The binder covered an arginine-rich stretch of β-strand on a DUF2835 domain-containing protein from Simiduia, along with a neighboring patch of hydrophobic side chains.

Target: MASVVVDLQIGPEALKTLYRGGAPVVVARALDGRRIRFPASHLRPYISAHGVAGRFCLEFDHNFRLTRFYPVDPQSHP

Starting antibody Fv: VH: EVQLQQSGAEVVRSGASVKLSCTASGFTITNFIMHWVKQRPEKGLEWIGWIYNGGNTNYVPKFQGKATMTADTSSNTAYLQLSSLTSEDTAVYYCNAQPRYISLGFLYWGQGTLVTVSA VL: DIVMTQSQKFMSTSVGDRVSITCKASQNVDNDVAWYQQKPGQSPKLMIYSASRRYTGVPDRFTGSGSGTDFTLTISNMQSEDLADYFCQQDNQDTATFGAGTKLELK

Predicted starting complex, target first:
């Protein structure tokens, strides 16, 4: 259905605060200007000692359910 | 096909209550924020509030106590109950759906339900 | 409370004209603005979201612009089927507010 690209820069302190919520949701602004919300659980594979940083693609189905979340090359077209 | 089907027009007495329904097909309401909007000719579109997860709600203050939003995910239906009806409640009421995870504005709209409050 | 002000309630126009409908937010709403078209007896229809993105099926003659507090819906080459009420709407901060609307009428 739709895909969007976000640049995430979430420091370790911000990440700890985010995960203290019961069902934490990340709010981000996509490169194309759209506001995106997604479950923070998708960040888990990409957490490091420095938090989460990188460019990610989010894909949604025709019911606007998030179906894929994966890193992409920072040089890929925004 | 995506559709929001609203219940039929209502003529109700002043002081009574009414419960309007909005049934979705082609999508599941759990992936959407469901909104209700009141429209009178001279007042334009008035947002009442939203409901998601079958229970989390947010109301504009003037509708607090007047409007009660509920949802039944098993029947894919959102409801709006209006209480203590007065002539000021005579309006068309729309349900609409906004994707929860992508900001697309109020994407799907029901056909509207006319509520007429008689003395 | 974020107020959305459409200062023009009516606009007279002709087929072929360029029409600009303005909307001002009482505070910064980023680009969280949508525009809806409503014809008599019909539900509103989403035209523009995120200030400038056309929804699927919306003709290219509809253009949204602006950010922050000042927003514009522009219709180039106005067509008779474009005669309708147009509402701006913000949905910043998990609330929603509509402008009072602008009705396009034939001159």
């Amino acid at each position: 259905m739709a895909s969007v690209v976000v640049d995430l820069q979430i420091g370790p302190e911000a990440l700890k605060t985010l995960y203290r919520g019961g069902a934490p949701v990340v709010v981000a602004r996509a490169l194309d200007g759209r506001r995106i919300r997604f479950p923070a659980s998708h960040l888990r594979p990409y957490i490091s000692a420095h938090g989460v940083a990188g460019r990610f693609c989010l894909e949604f189905d025709h019911n606007f359910r998030l179906t894929r979340f994966y890193p992409v090359d920072p040089q890929s077209h925004p | 096909e995506v559709q929001l089907q609203q219940s039929g027009a209502e003529v109700v007495r002043s002081g009574a209550s009414v419960k309007l329904s909005c049934t979705a097909s082609g999508f599941t309401i759990t992936n959407f924020i469901m909104h209700w909007v009141k429209q009178r000719p001279e007042k334009g579109l008035e947002w009442i509030g939203w409901i998601y997860n079958g229970g989390n709600t947010n109301y504009v203050p003037k509708f607090q106590g007047k409007a009660t939003m509920t949802a039944d995910t098993s029947s894919n239906t959102a409801y709006l109950q209006l209480s203590s009806l007065t002539s000021e409640d005579t309006a068309v009421y729309y349900c609409n759906a906004q994707p929860r995870y992508i900001s697309l504005g109020f994407l799907y709209w029901g056909q509207g339900t006319l509520v007429t409050v008689s003395a | 409370d974020i107020v959305m002000t459409q200062s023009q309630k009516f606009m007279s126009t002709s087929v072929g004209d360029r029409v600009s409908i303005t909307c001002k937010a009482s505070q910064n709403v980023d680009n969280d603005v949508a525009w809806y078209q409503q014809k008599p007896g019909q539900s509103p229809k989403l035209m523009i979201y995120s200030a400038s993105r056309r929804y699927t099926g919306v003709p290219d003659r509809f253009t949204g612009s602006g950010s922050g507090t000042d927003f514009t819906l522009t219709i180039s080459n106005m067509q008779s089927e474009d005669l309708a009420d147009y509402f701006c709407q913000q949905d910043n901060q998990d609330t929603a507010t509509f402008g009072a609307g602008t009705k396009l009428e034939l001159k």

Residues are numbered sequentially along each chain. All structures and binding effects here were computed, not measured.

At the start, CDR-H3 paired its backbone with target R35 and R37, while VH side chains met target I36, F60 and F64. VL aspartates formed salt bridges with target R29, R35 and R37. Each variant was compared with the baseline, meaning the best design up to that point.

## Variant 1

VH S103K came with VL D91E. S103 had lain against target R35, backbone bonded to backbone, and D91 had salt-bridged the same arginine. Once these mutations were introduced, the Fv became a weaker predicted binder. It could not be placed reliably, so any reason is a guess: lysine may have repelled R35, or the longer acid may have fitted poorly.

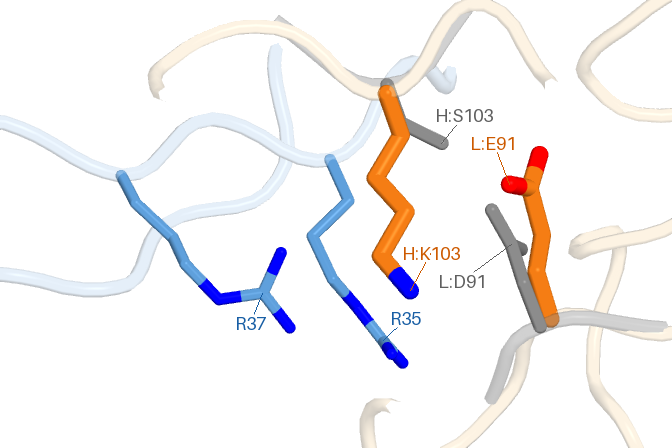
VH S103K and VL D91E near target R35 and R37, with old side chains gray, new ones orange and target residues blue. These views use one predicted model apiece and draw its polar contacts as dashes; the discussion ignores those that don't recur across predictions.

## Variant 2

VH S103W changed the same serine, while VL N31Y replaced an asparagine hydrogen-bonded to target R29 and the G33 backbone. Assessed against the target, the variant showed a predicted loss in affinity. No dependable binding mode emerged; either large ring could have crowded a site that had held a small polar residue.

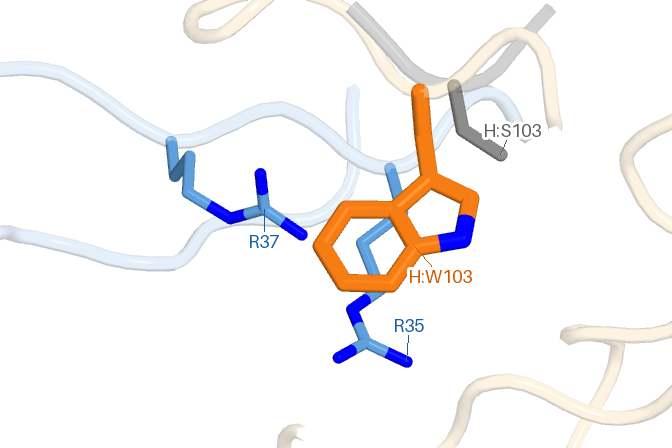
VH S103W beside target R35 and R37.

## Variant 3

VH I33T altered a CDR-H1 residue with no steady target contact, and VH S103N again changed the neighbor of target R35. This variant probably bound better, according to the prediction, and became the baseline. N103 kept the serine's interactions and T33 stayed off the target, so the contacts did not explain the gain or assign it to either mutation.

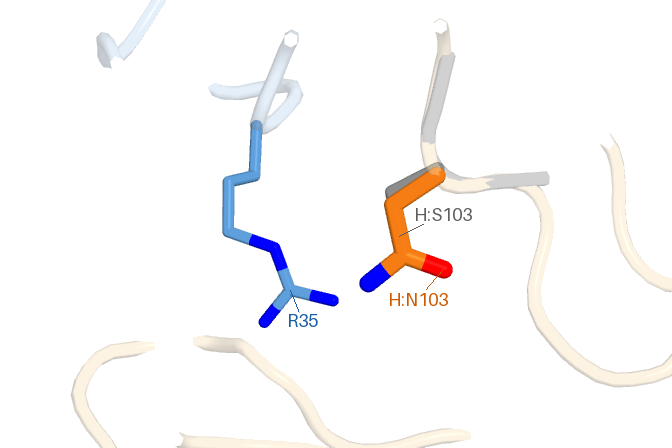
VH S103N next to target R35.

## Variant 4

VH F32R replaced a ring resting against target F64, and VH T33I restored the isoleucine at a noncontacting position. The modelled hold on the target was far weaker, with no trustworthy pose. Since the starting design had accommodated I33, the likelier cause was trading an aromatic contact for a charge beside a hydrophobic patch.

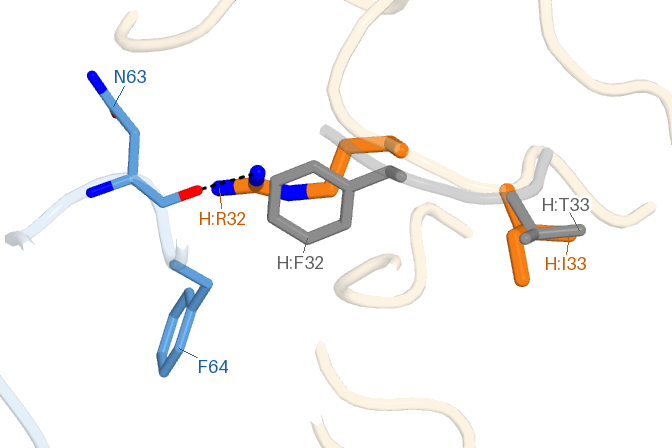
VH F32R and T33I with target N63 and F64.

## Variant 5

VH Y52D changed a CDR-H2 residue lacking steady contact, and VL D94E lengthened the acid paired with target R37. The variant was predicted to bind about as tightly as the baseline and was not kept. D52 made no lasting contact either, and E94 preserved the salt bridge, suggesting room for either acid there.

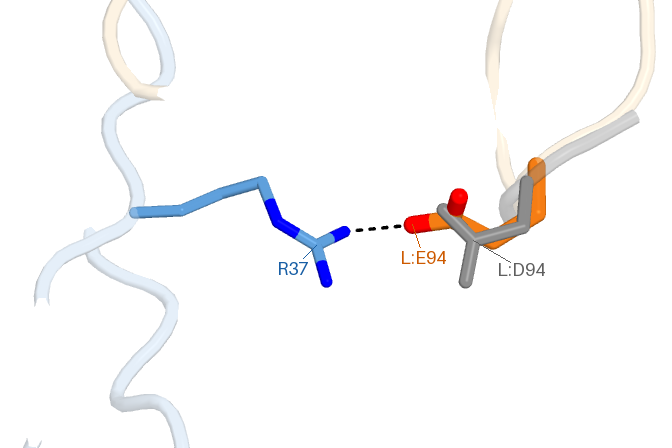
VL D94E facing target R37.

## Variant 6

VH N103D put an acid where asparagine had lain along target R35. VL N31S shortened the residue bonded to target R29 and G33. Together they were expected to make the binder less potent at binding. D103 added a salt bridge to R35, but S31 lost steady contact. Perhaps another acid at an already paired arginine could not repay the missing hydrogen bonds.

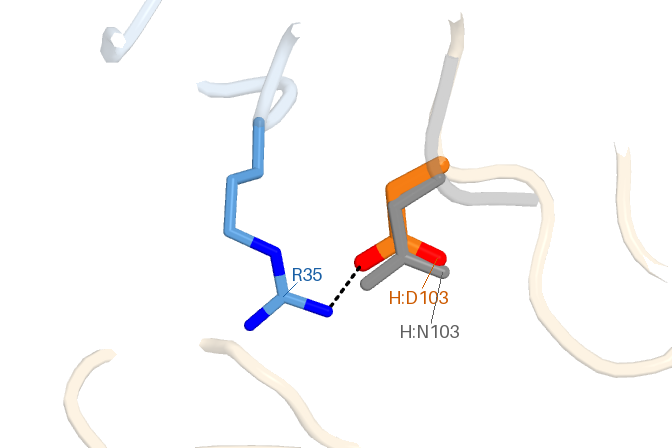
VH N103D alongside target R35.

## Variant 7

VH I102F enlarged a residue nestled against target R34, I36 and F60, while VL D32N neutralized the partner of target R29 and R35. With both introduced, the Fv became a much weaker binder in the model. The complex could not be confidently resolved. An oversized ring, lost salt bridges or both could have been responsible.

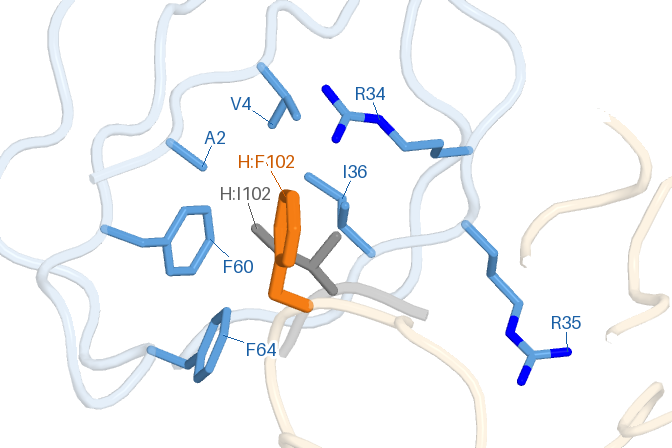
VH I102F among target residues including R34, I36, F60 and F64.

## Variant 8

VL D32M removed that same acid. VL R53Q replaced an arginine that had hydrogen-bonded to the backbone of target D32 and leaned on target R34 despite their like charges. The computed result was a large loss in affinity, without a credible pose. A second setback on neutralizing VL D32 suggested that its charge mattered, though neither variant isolated it.

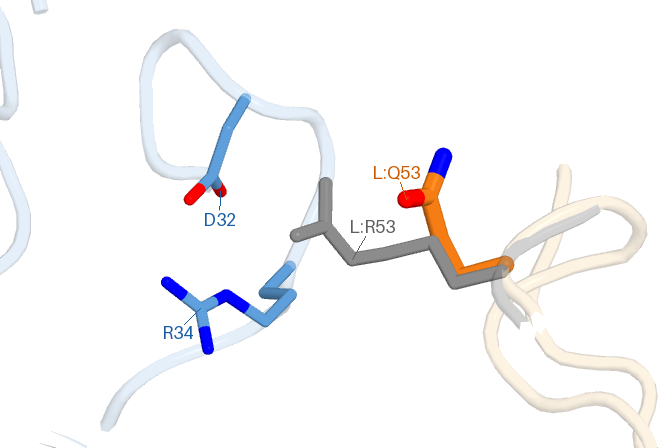
VL R53Q near target D32 and R34, overlaid on the earlier design's pose.

## Variant 9

VL S50Y replaced a serine that only grazed target G33 and R34, and VL D94E again lengthened the partner of target R37. The prediction was that this variant bound far worse, and its placement was uncertain. Because E94 had been tolerated in variant 5, suspicion fell on the tyrosine, which probably lacked room.

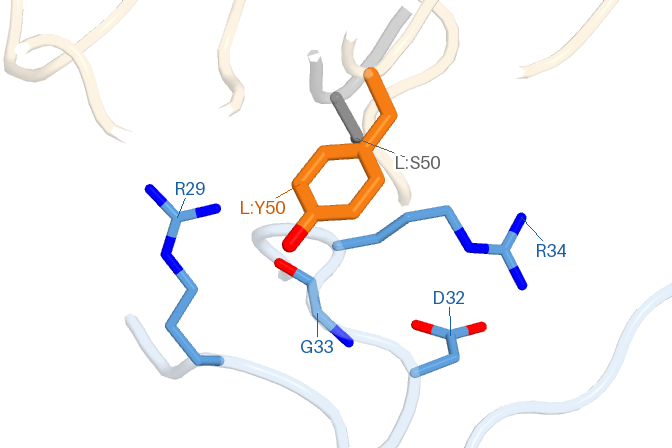
VL S50Y with target R29, D32, G33 and R34.

## Variant 10

VH R100Y replaced a positive charge close to target R37, and VL D30Q replaced an acid salt-bridged to target R29. The predicted hold on the target was far stronger, making this the new baseline. Y100 lay against R37 with a backbone hydrogen bond, while Q30 hydrogen-bonded to R29 and rested against it. Swapping repulsion for an aromatic surface, a good match for arginine, plausibly helped, but the mutations' shares were not separated.

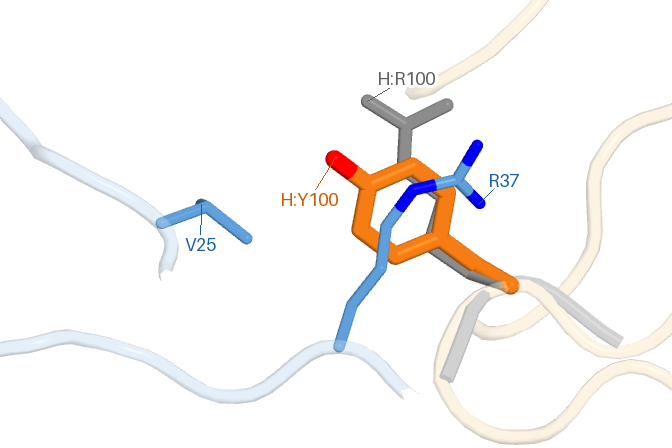
VH R100Y beside target V25 and R37.

## Variant 11

VH T28N changed a CDR-H1 residue without steady contact, and VH N103Q lengthened the amide beside target R35. This variant was computed to bind less tightly than the baseline. N28 merely brushed target N63 and Q103 kept the backbone pairing, but VL D91 lost its salt bridge to R35. The longer amide may have disturbed that arginine.

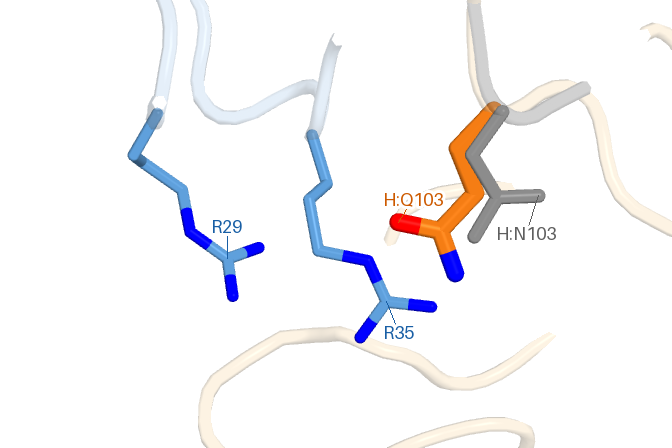
VH N103Q near target R29 and R35.

## Variant 12

VL R53Y replaced an arginine then salt-bridged to target D32 and touching target R34. VL D91H replaced an acid holding target R35. The pair was expected to leave the binder far less potent at binding. Y53 still contacted target D32, without the charge pairing, and H91 made no steady contact.

VL Q93 gained contact with target R37, but the links from VL D32 to R35, VH Y100 to R37 (its hydrogen bond) and VH I102 to R34 were lost. The disruption seemed to have spread along the strand.

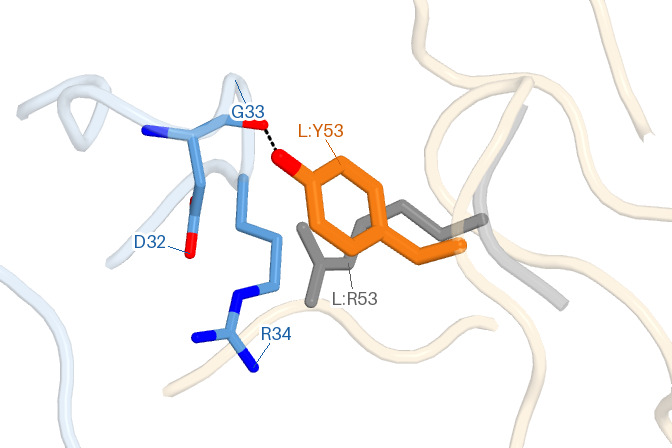
VL R53Y with target D32, G33 and R34.

## Variant 13

VH N103K changed the neighbor of target R35, and VL Q30L replaced the amide bonded to target R29. With these in place, the Fv became a weaker predicted binder. K103 kept the backbone pairing but brought positive charge near R35 and R37, while L30 scarcely reached R29. Repulsion and the lost hydrogen bond likely outweighed closer contact between VL D32 and R35.

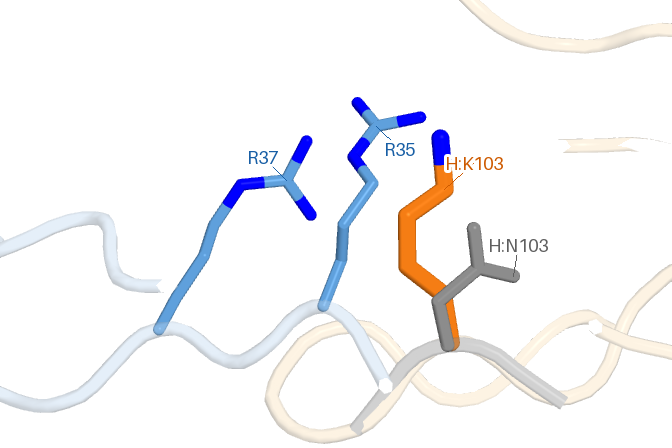
VH N103K near target R35 and R37.

## Variant 14

VL D32E lengthened the acid bridging target R29 and R35, and VL D91G removed the other acid on R35. The calculation gave a loss in affinity. E32 kept its salt bridges and also pressed against R35, whereas G91 hardly touched it, so the missing D91 carboxylate was the more likely cause.

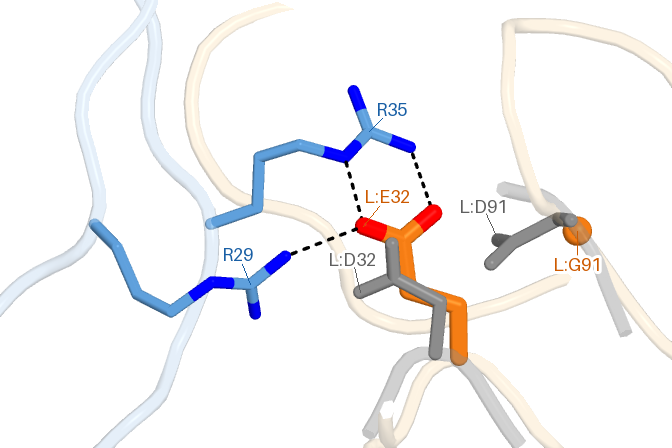
VL D32E and D91G with target R29 and R35.

## Variant 15

VH Y100W enlarged the ring against target R37, and VH N103S restored serine beside target R35. This variant probably bound worse, by the model's estimate. W100 kept the R37 contacts and reached target V25, and S103 added a hydrogen bond to R35. However, VH Y101 no longer lay against R37, nor VH I102 against target F64, hinting that the loop had shifted.

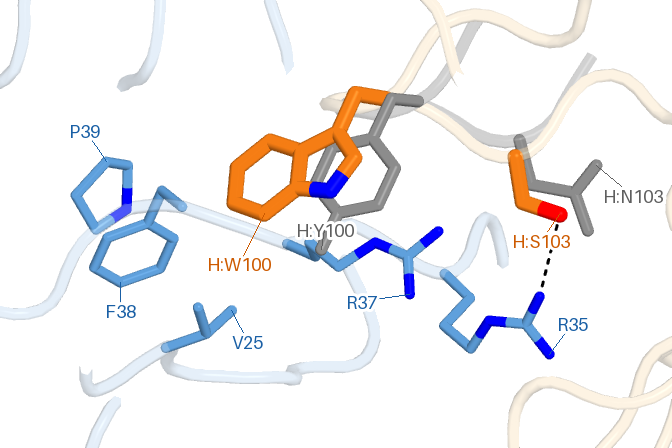
VH Y100W and N103S with target V25, R35, R37, F38 and P39.

## Variant 16

VH Y100R and N103S returned the residues lying against target R37 and R35 to their starting identities. The predicted hold on the target was weaker. The backbone bonds survived, and VH N31 gained a hydrogen bond to the backbone of target N63, but R100 replaced the ring contact with like charge near R37. That fitted a preference for tyrosine, although the serine may also have contributed.

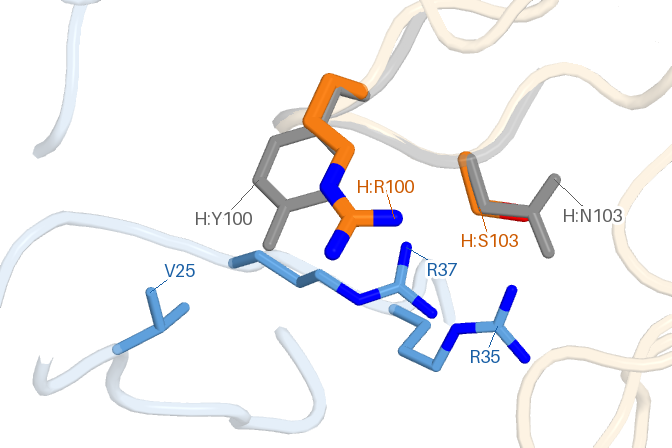
VH Y100R and N103S with target V25, R35 and R37.

## The resulting design

The best design overall was variant 10, carrying VH I33T, R100Y and S103N with VL D30Q. It was predicted to bind far better than the start, with a confidently modelled interface.

Final sequence: VH: EVQLQQSGAEVVRSGASVKLSCTASGFTITNFTMHWVKQRPEKGLEWIGWIYNGGNTNYVPKFQGKATMTADTSSNTAYLQLSSLTSEDTAVYYCNAQPYYINLGFLYWGQGTLVTVSA VL: DIVMTQSQKFMSTSVGDRVSITCKASQNVQNDVAWYQQKPGQSPKLMIYSASRRYTGVPDRFTGSGSGTDFTLTISNMQSEDLADYFCQQDNQDTATFGAGTKLELK

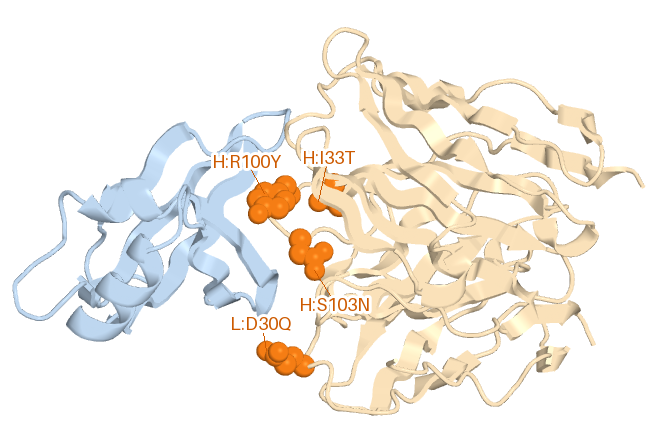
The whole final complex, with the target pale blue, the binder pale orange and side chains that differ from the start as orange spheres.

The predictions favored a CDR-H3 that paired with the target strand through the backbones of VH Y101 and N103, with tyrosine at VH 100 against target R37 and a compact, neutral residue at VH 103. VH F32, P99, Y101, I102, L104 and L107 supplied nonpolar cover for the patch around target I36, F60 and F64.

On VL, they favored an acid at 32 for target R29 and R35, aspartate at 91 for R35, and either acid at 94 for R37. Amides at VL 30 and 31 suited target R29, while VL R53 paired with target D32 and VL Y49 lay against target R34.

Since mutations always came in pairs, the cautions are inferences. The predictions argued against positive charge at VH 32, 100 or 103, extra bulk at VH 102, VH 103 or VL 50, and giving up the acids that held target R35.